Student: The target is a DUF1778 domain-containing protein from bacteria, and the name marks it as a domain of unknown function. The binder is a three-helix miniprotein of 73 residues.
Target sequence: MATTVNFTGAVDRDLLKRAKIIAAKTDTSVNALFNAELRHLVETFEAAEATGNQNYRRLLDFSLGRLAGDEAMRALGIDSEEDLFLLMAQAHLPMPRLPDAVTGDMVEQLKSLAG
Starting binder sequence: MSIKERLKEELKEEIEYLLEEDEDISLPEAVVYAANYLFYPEKQRRFFRNYKKFLKRYGSGGSIDEIVDYLFQ

A model of the two together, with the target as the first chain:
């Protein structure tokens, strides 16, 4: 038996627009995509906790920006960025991203130096 | 080809792609956005610091190849 509730949260505007396009292209809904991703996250985290496997937790911390890339590689016992990217893809986790404000500031500083 | 050389090539290709897709985009914008697409924040910050050093030391006339090689130092 499936029971659903509504919840309210803030979502990046551009991300939601892109998710709506994906839902339309794949003949599904943003709600269905969201629930599928949330289910994956919850079930994978719980399975990792139940077995004492800390690798998924480390990958999640990296995805959320709580670990730097070198910290994540050390914690996972790997020394290759390609292995880190593969593990993230296998875990179905997005790579962390700098906030738009930070990248915008980087661009402004570089443009000023370039003349 | 080594992993490092492959990553350099992917970065060069993404920079070139962005410059072709948006005629208004500047080279610094293309470099930052390409690095943001391909790499994680720690690497992006390192590339930013190195690109600043490159511009201060060699100016704005560098080729994409020269810039990318410097970023990976």
């Amino acid at each position: 038996m499936a029971t659903t509730v509504n919840f309210t949260g803030a979502v990046d505007r551009d991300l939601l627009k892109r998710a709506k396009i994906i839902a339309a292209k794949t003949d599904t809904s943003v709600n269905a995509l969201f629930n599928a991703e949330l289910r994956h996250l919850v079930e994978t985290f719980e399975a990792a906790e139940a077995t004492g496997n800390q690798n998924y937790r480390r990958l999640l911390d990296f995805s959320l920006g709580r670990l730097a890339g070198d910290e994540a590689m050390r914690a996972l016992g790997i020394d290759s960025e390609e292995d880190l990217f593969l593990l993230m893809a296998q875990a179905h986790l997005p790579m962390p991203r700098l906030p738009d404000a930070v990248t915008g500031d980087m661009v402004e500083q570089l443009k000023s130096l370039a003349g | 080809m080594s992993i490092k050389e492959r990553l350099k090539e992917e970065l060069k290709e993404e920079i070139e792609y962005l410059l072709e897709e948006d005629e208004d985009i500047s080279l610094p914008e293309a470099v930052v956005y390409a690095a943001n697409y391909l790499f994680y924040p720690e690497k992006q910050r390192r590339f930013f610091r190195n690109y600043k050093k490159f511009l201060k030391r060699y100016g704005s006339g560098g080729s994409i190849d020269e810039i990318v090689d410097y970023l990976f130092q």
What does the site on the target look like?

Tutor: It is mostly helical and mixed in character. One helix offers acidic Glu81, Glu82 and Asp83 beside apolar Leu84, Phe85 and Leu86. A loop from Met95 to Leu98 leads to another helix, where Met106, Val107, Leu110 and Leu113 form a greasy strip, with basic Lys111 among them. Phe62, Ala68, Gly69 and Asp70 lie at one edge, and basic Arg18 at another. Structures and effects here are all computed, not measured: each effect comes from comparing how a structure prediction model scores the interfaces. The template is the best design so far, and every step is judged against it.

Student: The first mutation is I3L, near the start of the binder's helix 1. What does it do?

Tutor: It is predicted to be tolerated, with binding about the same, so the template stays as it is. Ile3 packs against the target's Glu82, and Leu3 does too. The two side chains are equally apolar and similar in size, which probably explains the small effect.

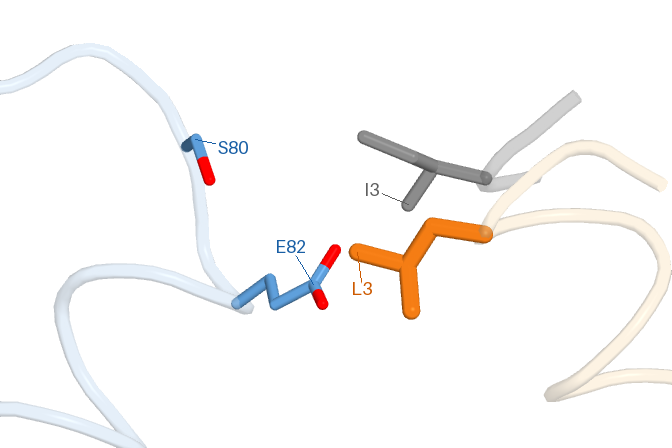
I3L in close-up, with the old side chain in gray, the new one in orange and the target's Ser80 and Glu82 in blue. Here and below, any dashes link polar atoms that lie close in one sampled model; only those that persist from model to model count as bonds in the text.

Student: Next is L7M, one turn further along helix 1.

Tutor: Predicted to be tolerated; the template is unchanged. Both Leu7 and Met7 only graze the target's Glu81. Nearby, the binder's Arg6 loses its salt bridge with Glu82, yet the prediction hardly moves. One flexible apolar side chain replaces another, so a small effect is reasonable.

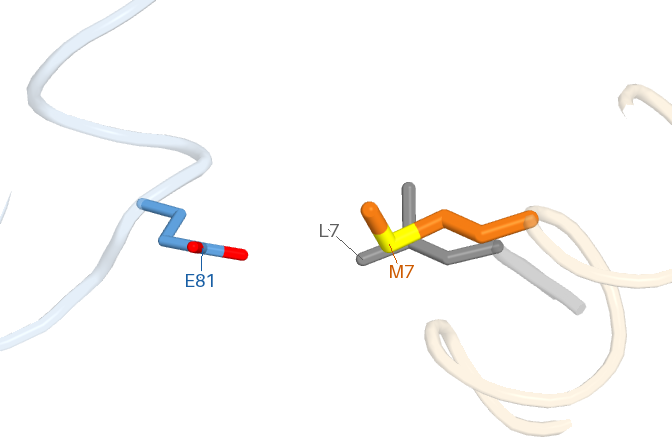
Close-up of L7M beside the target's Glu81.

Student: Now four mutations come together: L7M again, A35S in helix 2, K43L in helix 3 and G62S in the loop near the end of the chain.

Tutor: Together they are predicted to be advantageous, and this design becomes the template. Met7 now packs on the target's Glu82 and Phe85. Lys43 gives up a salt bridge with Glu81, and Leu43 merely brushes that residue. Positions 35 and 62 have no steady target contact before or after. Elsewhere, Ile3 reaches Leu86, Val32 reaches Thr103, and the side chain of Asn36 hydrogen-bonds to the backbone of Leu98, while Arg6 and Tyr40 lose their contacts with Glu82 and Glu81. L7M alone is merely tolerated, so it doesn't account for the gain by itself, and nothing here separates the other three.

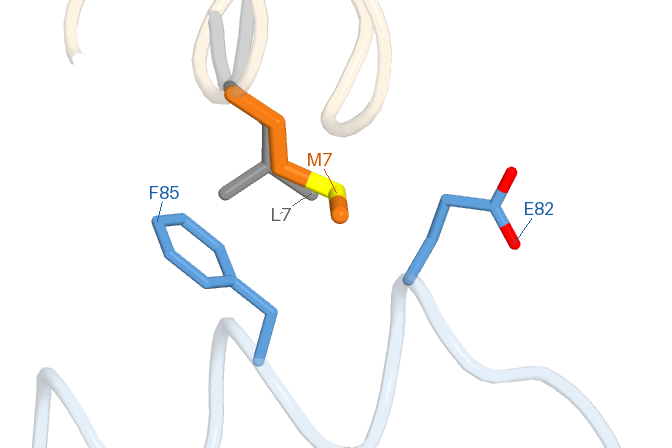
L7M within the four-mutation design, near the target's Glu82 and Phe85, with the old binder laid onto the new pose.

Student: E21Q removes a negative charge late in helix 1. What follows?

Tutor: Binding is predicted to stay level, and the template is kept. Neither Glu21 nor Gln21 makes a steady contact with the target, so there is little at the interface for the lost charge to disturb.

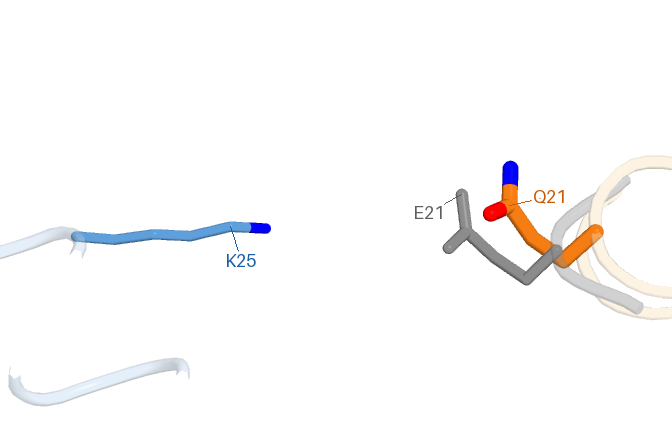
Close-up of E21Q, with the target's Lys25 drawn.

Student: Then Q44V, in helix 3, swaps a polar side chain for a smaller apolar one.

Tutor: This mutation is predicted to strengthen binding, and it is carried forward. Gln44 packs on the target's Leu98, and Val44 keeps that contact. An apolar side chain probably suits leucine better than a polar amide does. Other contacts shift as well: Glu14 and Glu29 gain salt bridges with Arg18 and Lys111, and Asn36 packs on Leu98, while Pro28 leaves Lys111.

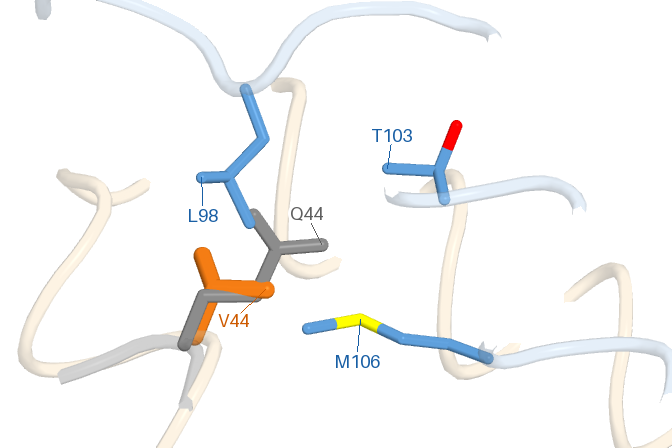
Close-up of Q44V facing the target's Leu98, Thr103 and Met106.

Student: Another group of four: R6Y in helix 1, Y33F in helix 2, F39W in the loop after it and R46K in helix 3.

Tutor: The set is predicted to be strongly damaging, so the template stands. Arg6 only grazes the target's Phe85, and Tyr6 has no steady contact. Phe33 still packs on Val107, as Tyr33 does, and Trp39 still packs on Phe85, as Phe39 does. Arg46 has a salt bridge with Glu81 that Lys46 doesn't keep, although the positive charge remains. Ile3 also loses Leu86, and Met7 loses Glu82 and Phe85. The mutations arrive together, so the blame can't be assigned.

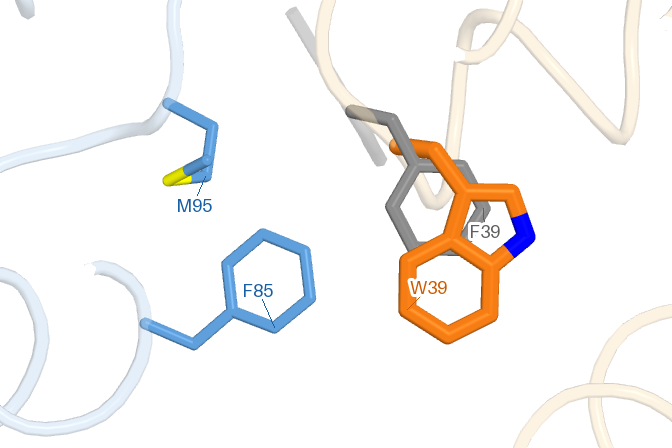
F39W from the four-mutation set, with the target's Phe85 and Met95.

Student: Back to position 3, this time with I3K. The target has acidic residues in this area, so how does a positive charge fare?

Tutor: It is predicted to weaken binding, and the template is retained. Ile3 packs on both Glu82 and Leu86 of the target. Lys3 keeps the first contact, with no salt bridge predicted, and loses the second. A charged side chain is probably a poorer partner for leucine than isoleucine is, which also fits the easy exchange for Leu at this position. Met7 loses Glu82 too.

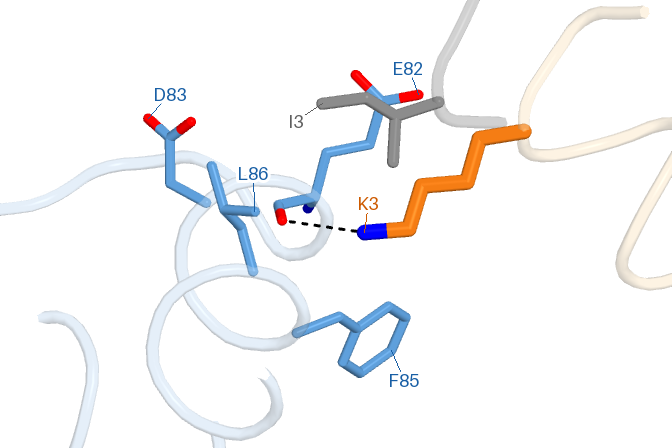
Close-up of I3K among the target's Glu82, Asp83, Phe85 and Leu86.

Student: N36S shortens a polar side chain in helix 2.

Tutor: The change is predicted to be tolerated, which leaves the template alone. That is notable, because Asn36 packs on the target's Arg97, Leu98 and Thr103 and its side chain hydrogen-bonds to the backbone of Leu98, whereas Ser36 only skims these residues. The salt bridges from Glu14 and Glu29 disappear as well. Val44 gains Met106, but the contacts don't clearly explain why so much can go at so little cost.

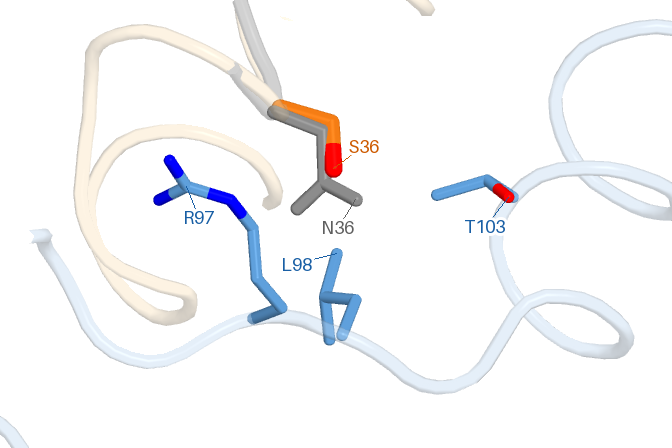
Close-up of N36S near the target's Arg97, Leu98 and Thr103.

Student: P41Y puts a large aromatic residue at the start of helix 3.

Tutor: It is predicted to be severely damaging, and the template doesn't change. Pro41 packs on the target's Pro96 and Leu98. Tyr41 keeps both contacts and even adds hydrogen bonds, one from its side chain to the backbone of Leu67 and one between its own backbone and that of Pro96. Elsewhere Ile3 loses Leu86 and Glu14 loses Arg18. Tyrosine's greater bulk may be hard to fit here, but the local contacts alone don't show why the drop is so large.

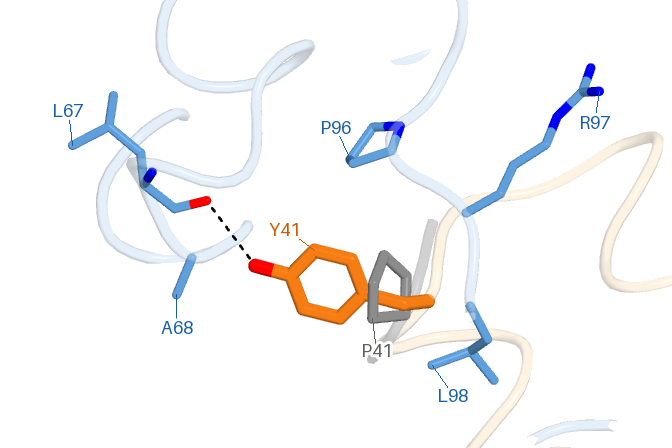
Close-up of P41Y with the target's Leu67, Ala68, Pro96, Arg97 and Leu98.

Student: What about R46V, which takes a positive charge out of helix 3?

Tutor: Binding is predicted to weaken greatly, so the template remains. Arg46 forms a salt bridge with the target's Glu81, and Val46 has no steady contact. Valine can't offer a charge to glutamate, which is a likely part of the reason. Tyr40 gains a hydrogen bond to Glu81, but Tyr37 and Arg45 lose contacts with Arg97 and Leu98.

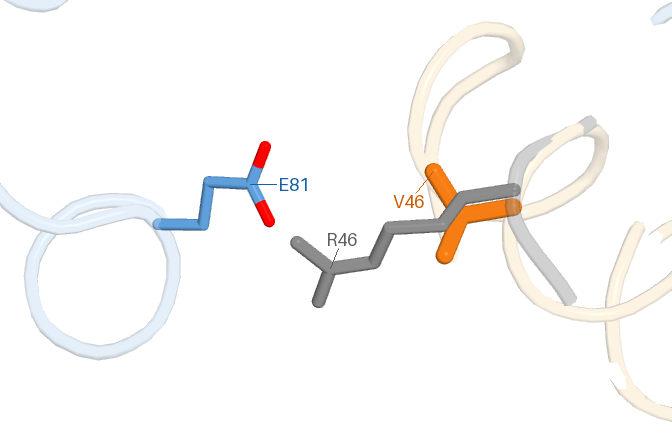
Close-up of R46V near the target's Glu81.

Student: L18I is a small change of shape in the second half of helix 1.

Tutor: Little changes in the prediction: the mutation is tolerated and the template stays. Leu18 barely reaches the target's Arg18, and Ile18 has no steady contact. Glu29 loses its salt bridge with Lys111, again without a clear penalty. The residue's marginal place at the interface probably explains the result.

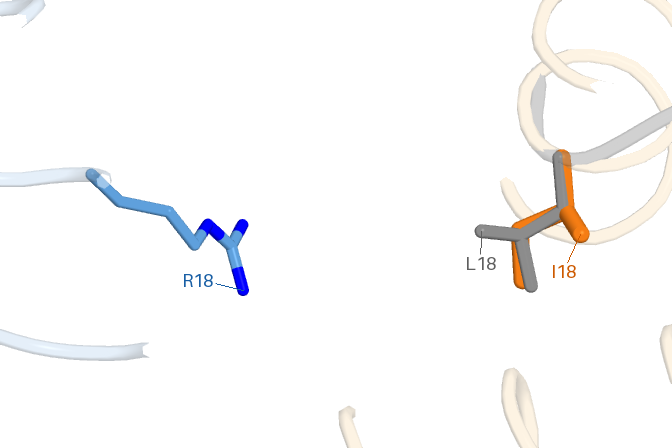
Close-up of L18I with the target's Arg18.

Student: Four more arrive together: V32F in helix 2, Y40V in the loop, and E42I and R46N in helix 3.

Tutor: The combination is predicted to be highly damaging; the template holds. Val32 packs on the target's Thr103, Met106 and Val107. Tyr40 lies against Phe62, Gly69, Leu84, Met95 and Pro96. Glu42 packs on Ala68 and its side chain hydrogen-bonds to the backbone of Gly69, though it sits near the like charge of Asp70. Arg46 pairs with Glu81. For the variant, the model can't place the binder reliably, so there are no new contacts to interpret. R46V is damaging alone, which makes position 46 a suspect, but the four can't be separated.

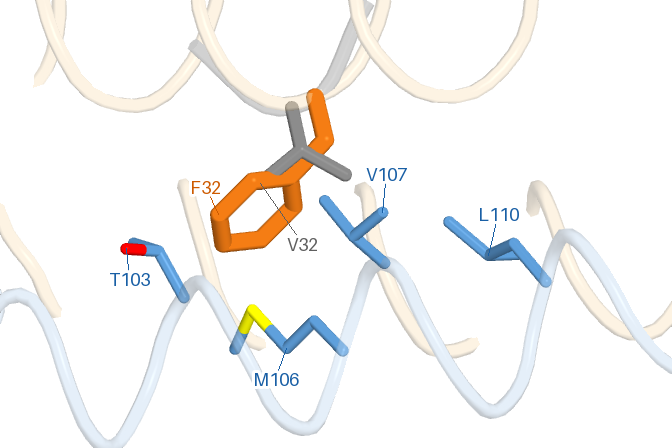
V32F laid onto the earlier design's pose, near the target's Thr103, Met106, Val107 and Leu110.

Student: Position 18 returns with L18F, a larger aromatic side chain.

Tutor: Also predicted to be tolerated, with no change of template. Leu18 makes only a marginal contact with the target's Arg18, and Phe18 makes no steady one. As with isoleucine, the interface seems to ask little of this position.

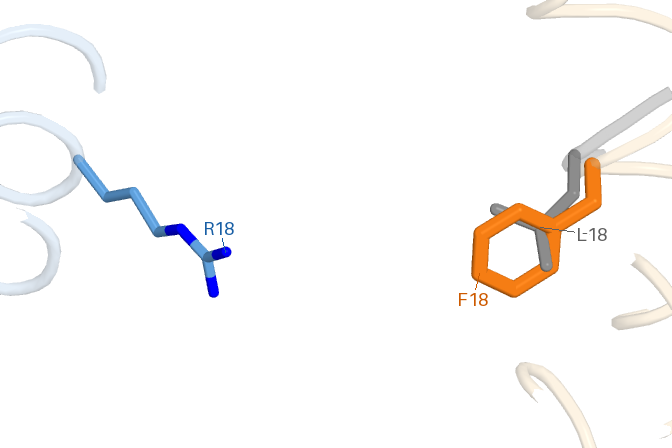
Close-up of L18F with the target's Arg18.

Student: Y37F, in helix 2, removes just a hydroxyl group.

Tutor: The prediction is neutral, and the template is kept. Tyr37 packs on the target's Arg97; Phe37 does the same and also touches Arg18. The aromatic ring remains, so the hydroxyl is probably not important here. Leu55 loses a contact with Ala114 at no evident cost.

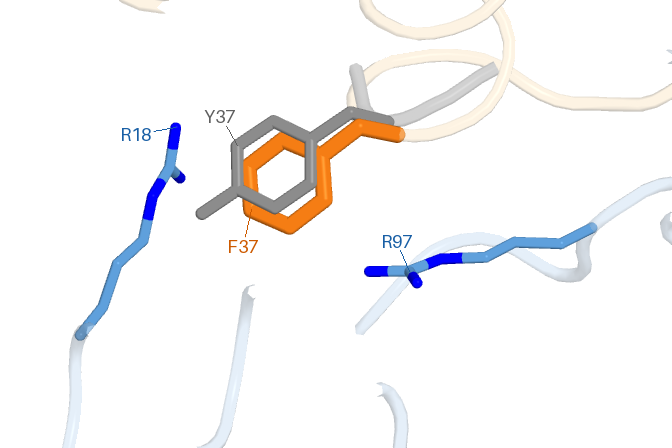
Close-up of Y37F with the target's Arg18 and Arg97.

Student: At loop position 40, Y40R replaces an aromatic residue with a long, charged one.

Tutor: This is predicted to be very damaging, and the template is unaltered. Tyr40 packs on the target's Phe62, Gly69, Leu84, Met95 and Pro96, while Arg40 finds no steady contact at all, not even with acidic Glu81. Ile3 also loses Glu82 and Leu86, and Met7 loses Glu82. A long charged side chain may be hard to accommodate here.

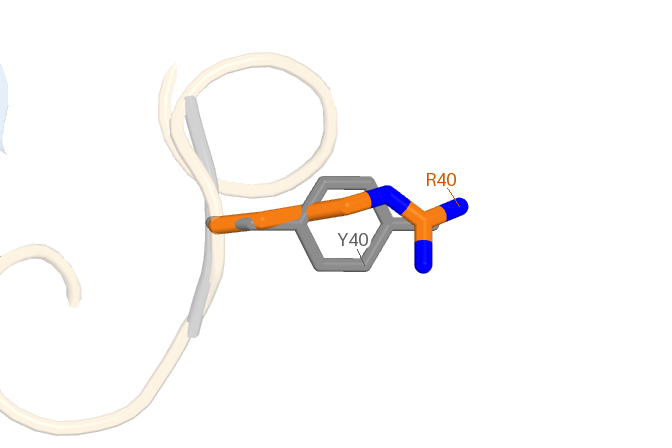
Y40R in close-up, with the old binder laid onto the new pose and no target residue near enough to draw.

Student: And Y40S, which puts a small polar residue at the same place?

Tutor: It is predicted to be advantageous, and it enters the template. Ser40 gives up all of Tyr40's packing and makes a hydrogen bond to the target's Glu81. Leu43 now packs on Glu81 and Val44 on Met106. There are losses too: Arg46 no longer has its salt bridge with Glu81, and Glu42 leaves Ala68 and sits near Glu81, a like charge. A small polar side chain may suit this spot beside glutamate, but the contacts explain the gain only in part.

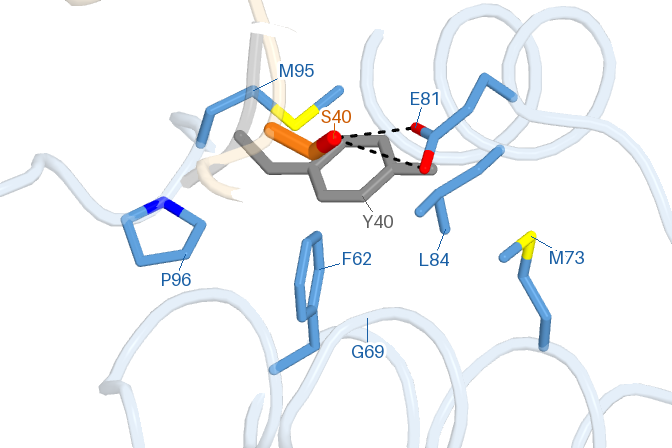
Close-up of Y40S among the target's Phe62, Gly69, Met73, Glu81, Leu84, Met95 and Pro96.

Student: The next set is E29Q, V32S and Y33N in helix 2, with P41M in helix 3.

Tutor: Together they are predicted to be heavily damaging, so the template is retained. Glu29 packs on the target's Val107 and has a salt bridge with Lys111. Val32 packs on Thr103, Met106 and Val107, Tyr33 on Val107, and Pro41 on Phe62, Pro96 and Leu98. The variant has no dependable predicted placement, so its contacts can't be read. Putting polar Ser and Asn against a greasy strip is a plausible problem, but no single mutation can be blamed.

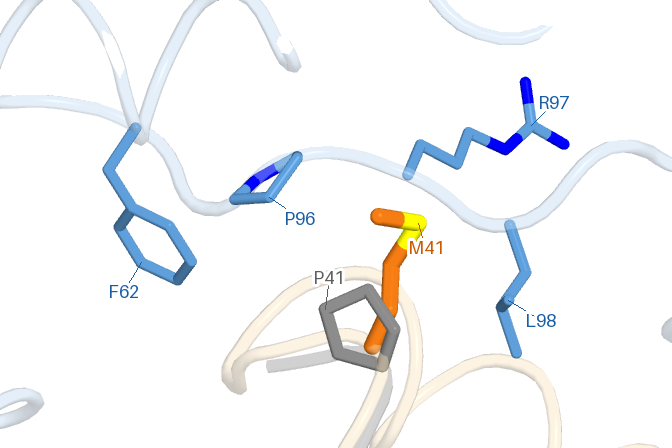
P41M from the four-mutation set, with the target's Phe62, Pro96, Arg97 and Leu98.

Student: L43M exchanges one apolar side chain for another in helix 3.

Tutor: It is predicted to be tolerated, and the template stays put. Leu43 and Met43 both pack on the target's Glu81, and their similar character probably explains the result. Pro28 gains Leu110, while Glu42 loses its hydrogen bond to the backbone of Gly69 and moves away from the like charges of Asp70 and Glu81.

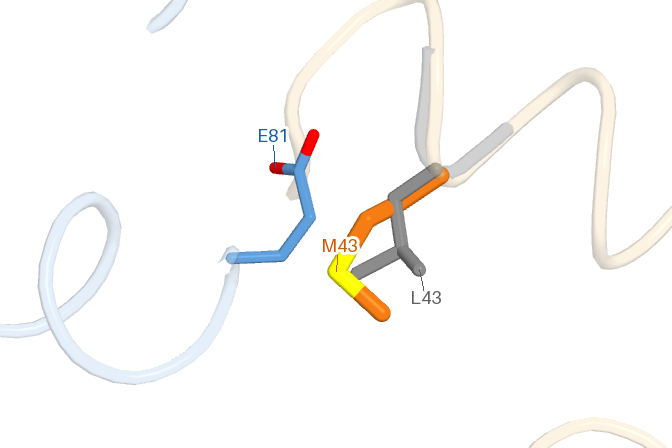
Close-up of L43M beside the target's Glu81.

Student: Then F47L, also in helix 3.

Tutor: No real change is predicted, and the template is not replaced. Neither Phe47 nor Leu47 has a steady target contact, so the interface has little reason to respond. Pro28 gains a contact with Leu110.

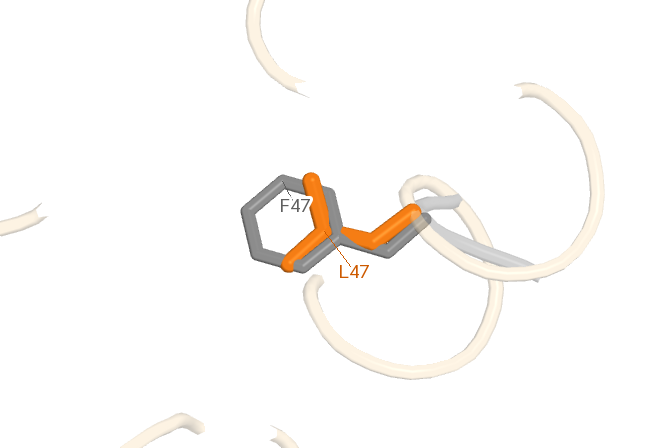
Close-up of F47L, with no target residue near enough to draw.

Student: Which design is the best overall, then?

Tutor: It is the one that takes in Y40S, on top of L7M, A35S, K43L, G62S and Q44V. It is predicted to bind far more strongly than the starting design, and the model is confident of its interface.
Final binder sequence: MSIKERMKEELKEEIEYLLEEDEDISLPEAVVYASNYLFSPELVRRFFRNYKKFLKRYGSGSSIDEIVDYLFQ

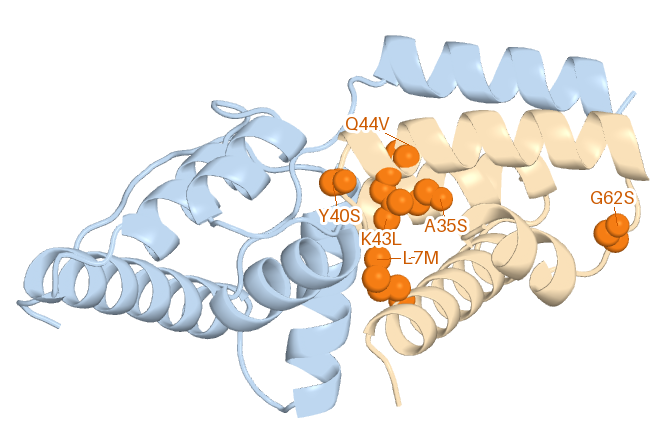
The whole final complex, with the target in pale blue, the binder in pale orange and the side chains that differ from the start as orange spheres.

Student: So what does this target want from a binder?

Tutor: The predictions favor apolar side chains over most of the contact surface. At position 3, Ile or Leu suits Glu82 and Leu86 better than Lys. Met7 and Leu43 belong to an advantageous group, though their separate shares are unknown, and Met also serves at 43. Val44 is the clearest apolar gain, against Leu98. Val32, Tyr33, Phe48, Tyr51 and Leu55 line the strip from Thr103 to Ala114; keeping them apolar or aromatic is sensible, but none is tested alone.

Position 40 favors small, polar Ser over Tyr and, more strongly, over Arg. Pro41 is best kept: Tyr is very damaging there, and Met appears in a damaging group. Arg46 also looks worth keeping, since Val is very damaging and Lys and Asn occur only in damaging groups. Its salt bridge can't be the whole story, however, because the final design lacks it.

Positions 18, 21, 36, 37 and 47 tolerate the changes tried, so they leave room for other needs. What to avoid is a charge against Leu86, bulk at position 41, and the assumption that more contacts always mean stronger predicted binding: Y40S loses many and gains, while P41Y adds some and fails.